# Nanobody candidates against sialate O-acetylesterase from *Edwardsiella tarda*

Target, sialate O-acetylesterase (possibly one domain of it): MPCARGGSAFTQETWGLSSRTRCDGGRLSLGVATPLYQDLRDRTRAALRHNPDNRLLAVIWMQGEFDLTTAEYAHQPALFQAMVARFRADMADMAPQMAGGRADRVPWICGDTCAYWQTTYPRQYATIYGAYRHCPLPALHFVPLMYDAQGMATPSNAPADDPDNPAMHYYGAASRDASNWTTALRAAHFSAPARRSLIPERLVAAILRHAQLPAETTSG

Binder, the starting nanobody: QVQLVESGGGLVQAGGSLRLSCAASGFTQDKSIIWWYRQAPGKEREWVAAIDIEFGLTWYADSVKGRFTISRDNAKNTVYLQMNSLKPEDTAVYYCNVAAADEDDELYFYWGQGTQVTVSA

Predicted structure:
Amino acid sequence: MPCARGGSAFTQETWGLSSRTRCDGGRLSLGVATPLYQDLRDRTRAALRHNPDNRLLAVIWMQGEFDLTTAEYAHQPALFQAMVARFRADMADMAPQMAGGRADRVPWICGDTCAYWQTTYPRQYATIYGAYRHCPLPALHFVPLMYDAQGMATPSNAPADDPDNPAMHYYGAASRDASNWTTALRAAHFSAPARRSLIPERLVAAILRHAQLPAETTSG
Amino acid sequence: QVQLVESGGGLVQAGGSLRLSCAASGFTQDKSIIWWYRQAPGKEREWVAAIDIEFGLTWYADSVKGRFTISRDNAKNTVYLQMNSLKPEDTAVYYCNVAAADEDDELYFYWGQGTQVTVSA
């Protein structure tokens, strides 16, 4: 098969922006012009319209890894922050269903990634995840996930190490050679035990800490 | 077709000022982001500043904060980079670029040809 460069722009692992100047290395996975942003917006609005008692409590953002591999990685923070601003503008007319009563008070919970990505792309990680960590937008919060409470790297899988899928040889990962940044000795995904414990525990704690629930319900 | 044209580069003494322009056409600008990059001889291309047209958000690299200001003309289609307190380290070719969707609904980065800025000691 041809490499992911030309054919896999919209998968979670290889999603990014194509460049007319051929600044290859992958494609950035976000931006308000993309179908995925429009889907996020439209599905969120549909869920809120389905029942007027529905509330948007938080947005969980667990993206950034594939953008680390692109030559245009430094574009990502501006694309992300502009997307957050546009999402808030696109939800402004639904303020009664927003936590805190305003779209700009709905927290965005931006999760960290595993140590593999920082080790493999240290400058790119500092740029993209540093911007999540120090974002100037209101109600945007970074959740550290890379280390456990003892300071040890949160466990991540090599492809063959998934206990939920022991017959799978790295489920959905790209190539096993250096040109595709993933090999059997590297672990690009949080382990299944971590995904059932530390990861959701810290994300839920952040949601509970930062979400502003509506003060009351209207009585009929 | 997307077109970006930089202008306003030149030779200036340290401590001086220049204003670069990026004239953009061939795409819907009202929801776009314009970046300025620079590349000095023998160095990698370096991000400098960005502006989001719709919301007026701006971003600056640490090396230029407080000295450079990115802005947009109210008449539209032109983004400016005001460069004050210039240093010899600012010597580079300056590029603007934009991310825009083409007829295939795919998002691409488009770059101008660049404008030379030279800051003499």

## The site

Sialate O-acetylesterases remove O-acetyl groups from sialic acids. Residues on both chains are numbered sequentially along the sequences shown, so binder positions do not follow an antibody numbering scheme.

The nanobody sat against a target helix and a neighboring loop. The helix offered a mostly small, greasy face (A74, A78, L79, A82, A85, A89) with H75, Q81 and R86 among it. The loop ran from R27 to T34 and mixed a positive charge, R27, with hydrophobic residues such as L28 and V32.

In the starting pose, binder I33 and W35 in CDR1 packed on the helix around A78 and L79, and K31 lay on R86. In CDR2, F55 covered A85, R86 and A89, E54 formed a salt bridge with R86, and W59 packed on A78 and Q81 while also hydrogen-bonding to Q81. In CDR3, N97 hydrogen-bonded to H75, E106 paired with R27, and F109 packed on L17, L28, E72 and H75. The framework added Y37 on H75 and a salt bridge from E44 to R123.

All structures here are models, and each change in binding is a structure prediction model's judgment of the interface, not a laboratory measurement.

Each candidate below was built on the parent sequence, meaning the best design up to that point.

## L57→V

L57 sits in CDR2, where it made only light contact with target Q81, A82 and A85. The swap kept a hydrophobic side chain but made it smaller.

The candidate was predicted to bind far worse, and the parent sequence stayed as it was. The model did not settle on a trustworthy placement, so V57's contacts could not be read. Lost reach toward the helix may have contributed, though such light contacts do not explain so large a drop.

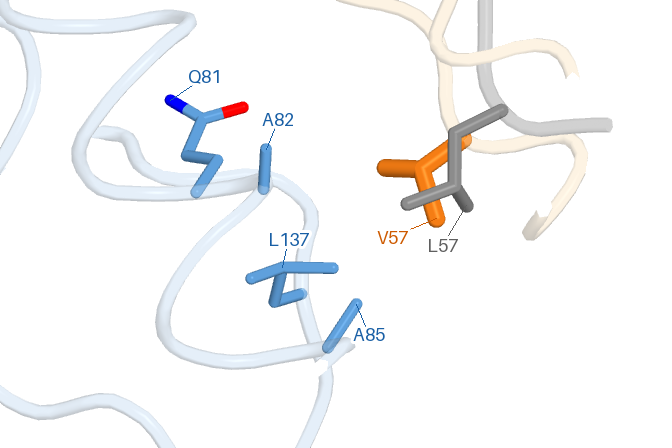
Binder L57→V, with the old side chain in gray, the new one in orange and target residues Q81, A82, A85 and L137 in blue. Throughout, dashed lines are the polar contacts of just the one model drawn; the description keeps to bonds found in a majority of the models.

## N97→R / Y108→S

Both swaps fell in CDR3. N97 hydrogen-bonded to target H75, while Y108 had no lasting contact with the target. Arginine brought length and positive charge to the first position; serine removed an aromatic ring from the second.

Together they were expected to hurt binding badly, and neither was kept. No reliable pose came back to show what R97 or S108 touched. Losing the N97 bond to H75 is a plausible cause, but the pair was not separated.

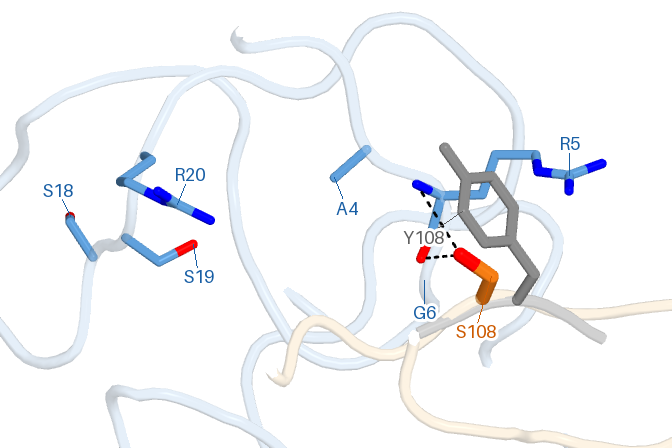
Binder Y108→S, shown with nearby target residues including R5, S18, S19 and R20.

## F55→D / F109→T

F55 in CDR2 packed on target A85, R86 and A89. F109 in CDR3 packed on L17, L28, E72 and H75. This candidate replaced one ring with a short acid and the other with a small polar residue.

Predicted affinity was greatly reduced, and the parent sequence was retained. The new contacts were too uncertain to interpret. Both swaps gave up aromatic surface, which probably mattered, but the result cannot be assigned to either one.

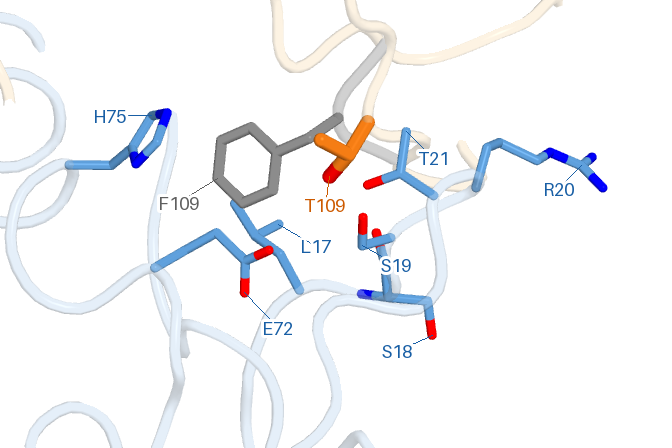
Binder F109→T, with the variant laid onto the earlier design's pose near target L17, L28's neighboring loop, E72 and H75.

## D30→E

D30 sits in CDR1 and had no steady contact with the target. Glutamate kept the negative charge on a slightly longer side chain.

Predicted binding was essentially unchanged, and the swap was not carried forward. E30 also found no steady partner, which fits the flat result.

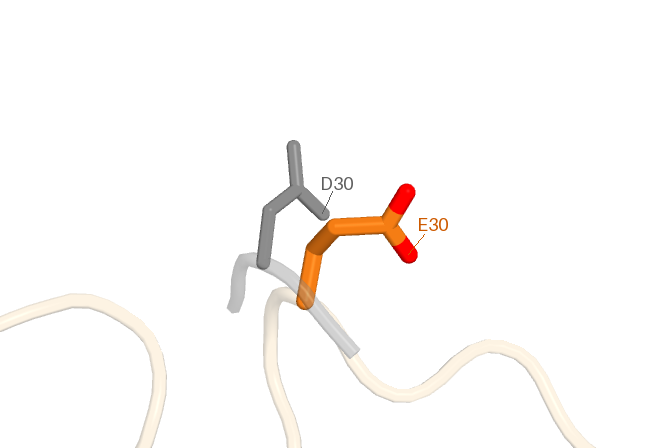
Binder D30→E in CDR1, where no target residue is close enough to be drawn.

## D52→E

D52 in CDR2 lightly touched target A82. Here too the swap lengthened an acid without changing its charge.

This candidate ranked far worse than the parent sequence, which stayed in place. The model gave no dependable position for E52. The extra length may have been hard to fit beside the helix, but the slight contact with A82 does not account for the size of the loss.

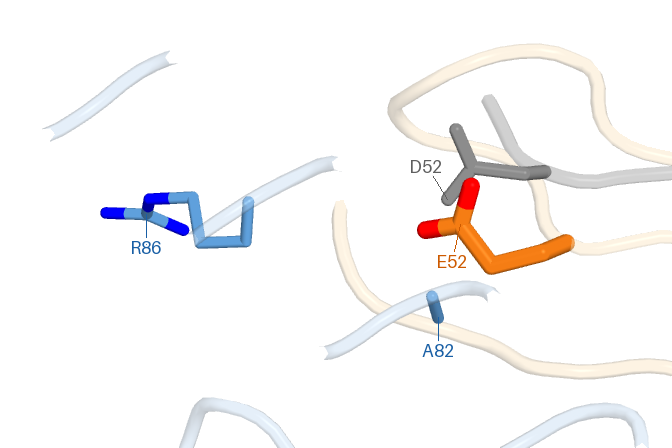
Binder D52→E beside target residues A82 and R86.

## D102→F / D105→G

Both aspartates belong to CDR3, and neither had a steady contact with the target. The candidate put an aromatic ring at 102 and removed the side chain at 105, taking two negative charges out of the loop.

The pair was predicted to bind better, and both swaps were carried into the parent sequence. The pose shifted. G105 came lightly against target T34 and P35, F102 still touched nothing steadily, and E54 now packed on R86. A less charged loop may have settled more easily against the target, but the contacts do not show which swap helped.

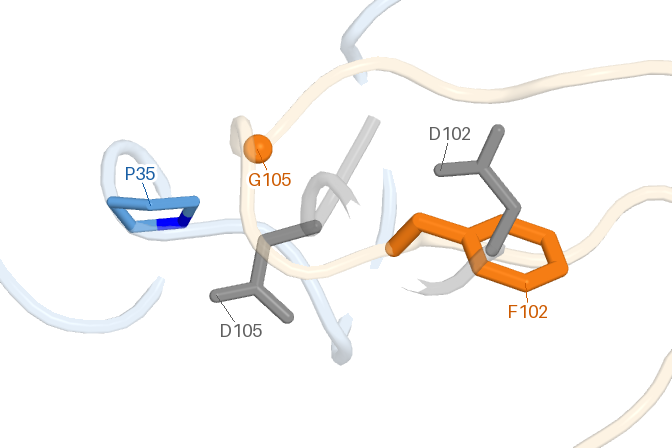
Binder D102→F and D105→G, with the old binder laid onto the new pose near target P35.

## D52→L / L57→K

This candidate returned to CDR2. D52 still brushed A82, and L57 lightly touched Q81, A82, A85 and L137. The swaps replaced the acid with a greasy side chain and the greasy side chain with a positive charge.

The combination was expected to reduce affinity severely, so the parent sequence did not change. Neither new residue could be placed with confidence. Lysine is a poor chemical match for the alanines and L137, but the effect of D52→L cannot be separated from it.

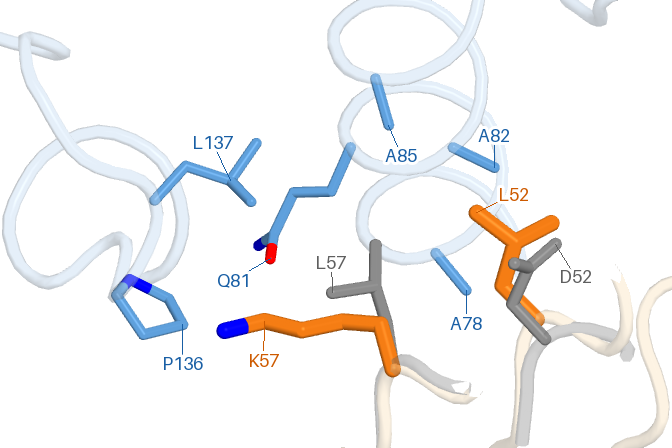
Binder D52→L and L57→K, with the variant laid onto the earlier design's pose near target Q81, A82, A85 and L137.

## L107→K

L107 in CDR3 packed on target L28, S29 and L79, linking the loop to the helix. Lysine put a positive charge in that greasy setting.

Predicted binding was reduced, and L107 was kept. The pose moved, and K107 was left with a backbone-to-backbone hydrogen bond to C23. E106 formed a salt bridge with R22, and Y108 packed on R20 and R22, but E54 lost its packing on R86 and N97 its packing on H75. The likely reason is that a charged side chain could not replace leucine's hydrophobic contact.

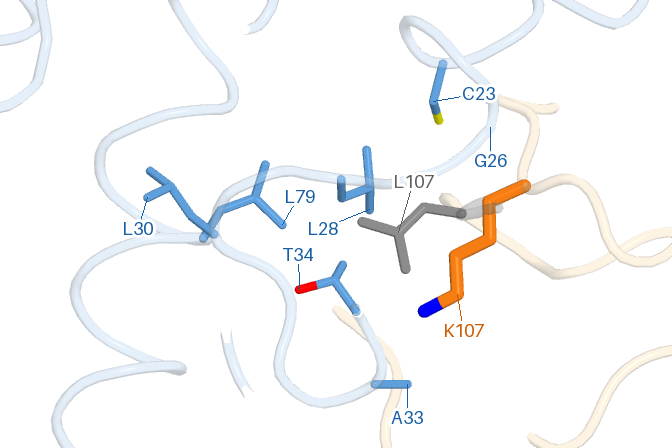
Binder L107→K among target residues including C23, L28, L30 and L79.

## D30→E / Y108→E

D30→E came back, this time with a swap in CDR3. Neither D30 nor Y108 had a steady contact with the target in the parent sequence. The new glutamate at 108 exchanged an aromatic ring for a negative charge.

The candidate ranked better, and both swaps joined the parent sequence. The pose shifted, and E108 formed a salt bridge with target R27, while E30 still had no steady contact. Opposite charges make Y108→E the likelier source of the gain, especially as D30→E alone had made no difference, although that earlier test used a different parent sequence.

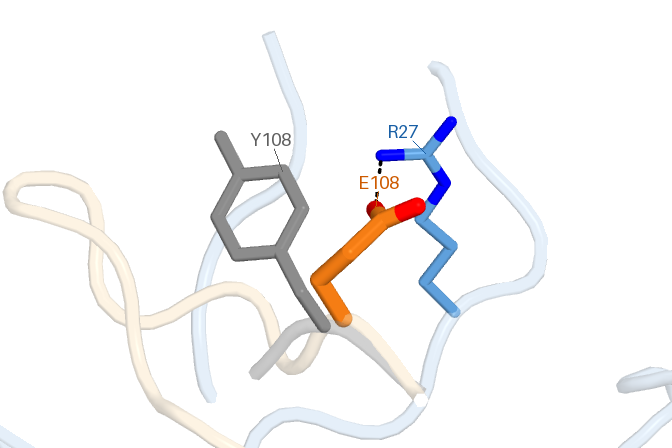
Binder Y108→E near target R27.

## L107→Y

L107 now packed on target L28 and L79, and its backbone hydrogen-bonded to the backbone of L28. Tyrosine offered a larger, aromatic side chain with a polar hydroxyl.

It was predicted to bind far worse, and leucine stayed. Y107 packed on G31, T34 and L79, and its side chain hydrogen-bonded to the backbone of V32 and A33. The contacts with L28 were gone, as was the packing of W111 on H75. Tyrosine was probably too large for leucine's place, and its new contacts did not make up the difference.

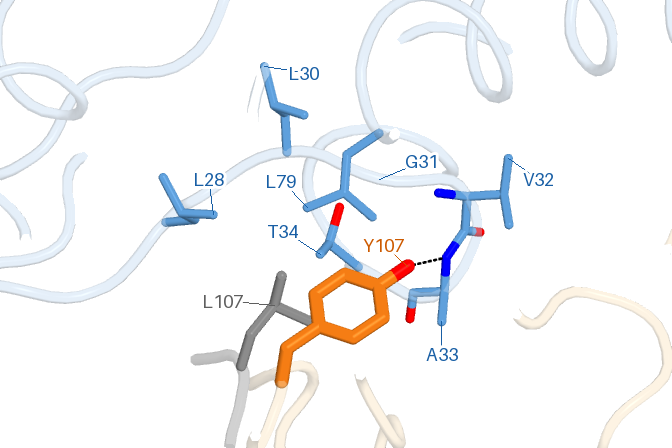
Binder L107→Y among target residues including L28, V32, A33, T34 and L79.

## K31→I

K31 in CDR1 lay close to target R86, placing two positive charges near each other. Isoleucine removed the binder's charge and left a hydrophobic side chain.

The swap was expected to enhance affinity and was carried forward. I31 itself had no steady contact. As the pose shifted, E30 formed a salt bridge with R86, while A101 lost its packing on A33 and W111 its packing on H75. Relief of the repulsion at R86 is a reasonable explanation.

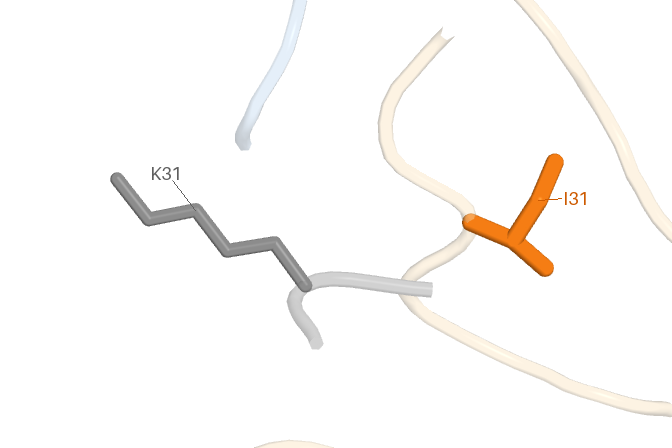
Binder K31→I, with the old binder laid onto the new pose and no target residue close enough to be drawn.

## D52→E / T58→I

In this parent sequence, D52 packed on target A82, while T58, also in CDR2, had no steady contact. The candidate lengthened the acid and replaced a small polar residue with a greasy one.

Predicted binding fell sharply, and neither swap was kept. E52 only grazed A82, and I58 touched nothing steadily. The pose shifted, costing E30 its salt bridge with R86 and E54 its packing there. D52→E had also ranked far worse alone in the starting design, so it may well have contributed, but the share due to T58→I is unknown.

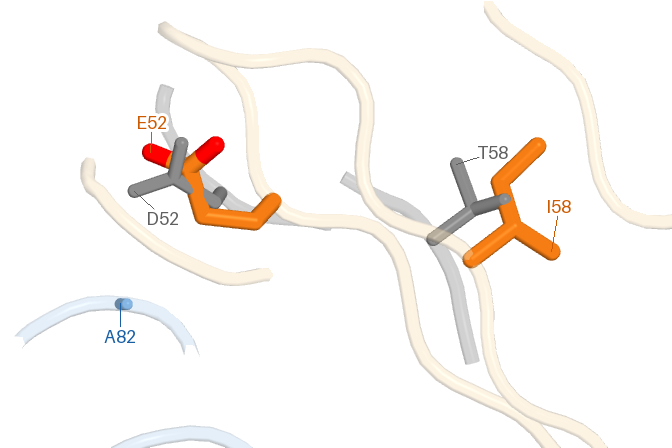
Binder D52→E and T58→I near target A82.

## W59→Q / F109→Y

W59 in CDR2 packed on target A78 and Q81 and hydrogen-bonded to Q81. F109 in CDR3 packed on L28, E72 and H75. Glutamine removed the first aromatic group, while tyrosine kept the second ring and added a hydroxyl.

The candidate was predicted to bind much worse, and the parent sequence was unchanged. Its pose was too unsure for contacts to be assigned. Loss of tryptophan's broad surface is a plausible cause, but F109→Y was never tested alone.

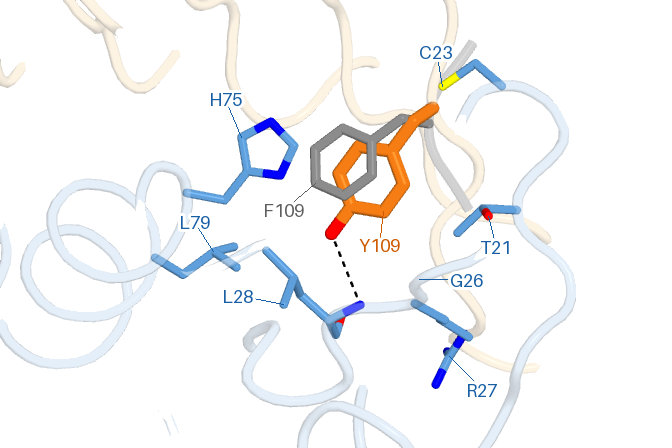
Binder F109→Y among target residues including R27, L28, H75 and L79.

## S32→G

S32 in CDR1 made slight contact with target V32. Glycine removed its side chain.

The swap was expected to hurt binding, and serine was retained. G32 had no steady contact, and D52 lost its packing on A82. Glycine may have made the loop more flexible, though the lost contacts were small.

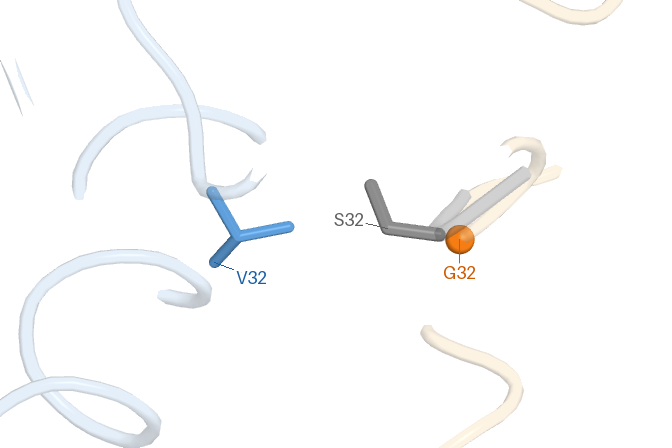
Binder S32→G near target V32.

## F55→I / L107→E

F55 packed on target A85, R86 and A89. L107 packed on L28 and L79 and kept its backbone hydrogen bond to L28. The swaps exchanged an aromatic ring for a smaller greasy side chain and leucine for an acid.

Together they ranked far worse, and neither entered the parent sequence. The model offered no firm view of I55 or E107. A negative charge suits the greasy surface of L28 and L79 poorly, but F55→I may also have contributed.

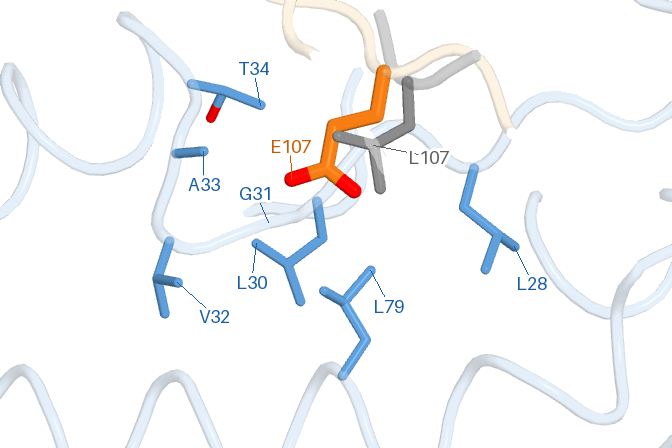
Binder L107→E among target residues including L28, V32, A33 and L79.

## The final design

The best candidate carried D30→E, K31→I, D102→F, D105→G and Y108→E. It was predicted to bind far better than the starting nanobody, with a confidently modeled interface.

Final nanobody: QVQLVESGGGLVQAGGSLRLSCAASGFTQEISIIWWYRQAPGKEREWVAAIDIEFGLTWYADSVKGRFTISRDNAKNTVYLQMNSLKPEDTAVYYCNVAAAFEDGELEFYWGQGTQVTVSA

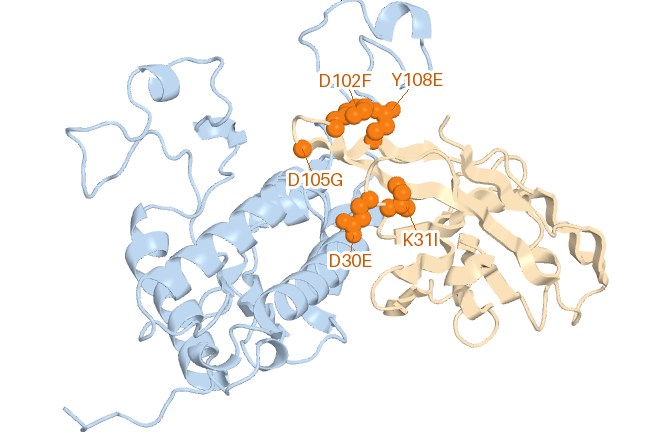
The whole final complex, with the target in pale blue, the binder in pale orange and the side chains that differ from the start as orange spheres.

## What this target wants from a binder

The predictions favor a greasy core framed by negative charge. I33 and W35 cover the helix around A78 and L79, while F55 and W59 extend that cover toward A89 and Q81. L107 and F109 reach L28 on the loop. Leucine is the best-supported choice at 107: lysine and tyrosine each ranked worse alone, and glutamate did so within a pair. Large aromatics look preferable at 55, 59 and 109, but every swap there was tested in a pair, so the evidence is less direct.

Acids suit the two arginines. In the final model, E30 and E54 pair with R86, and E106 pairs with R27. The predictions also favor glutamate at 108, and they favor leaving out a positive charge at 31, beside R86.

Some positions tolerated little change despite modest contacts. Aspartate at 52 is favored over glutamate, and leucine at 57 over valine; S32 is also best kept. N97 is worth keeping for its hydrogen bond to H75, though its only replacement came alongside another swap. At 102 and 105, phenylalanine and glycine are favored as a pair, with their separate effects unknown.

The main things to avoid are charge against L28 and L79, positive charge near R86, and the loss of aromatic surface over the helix.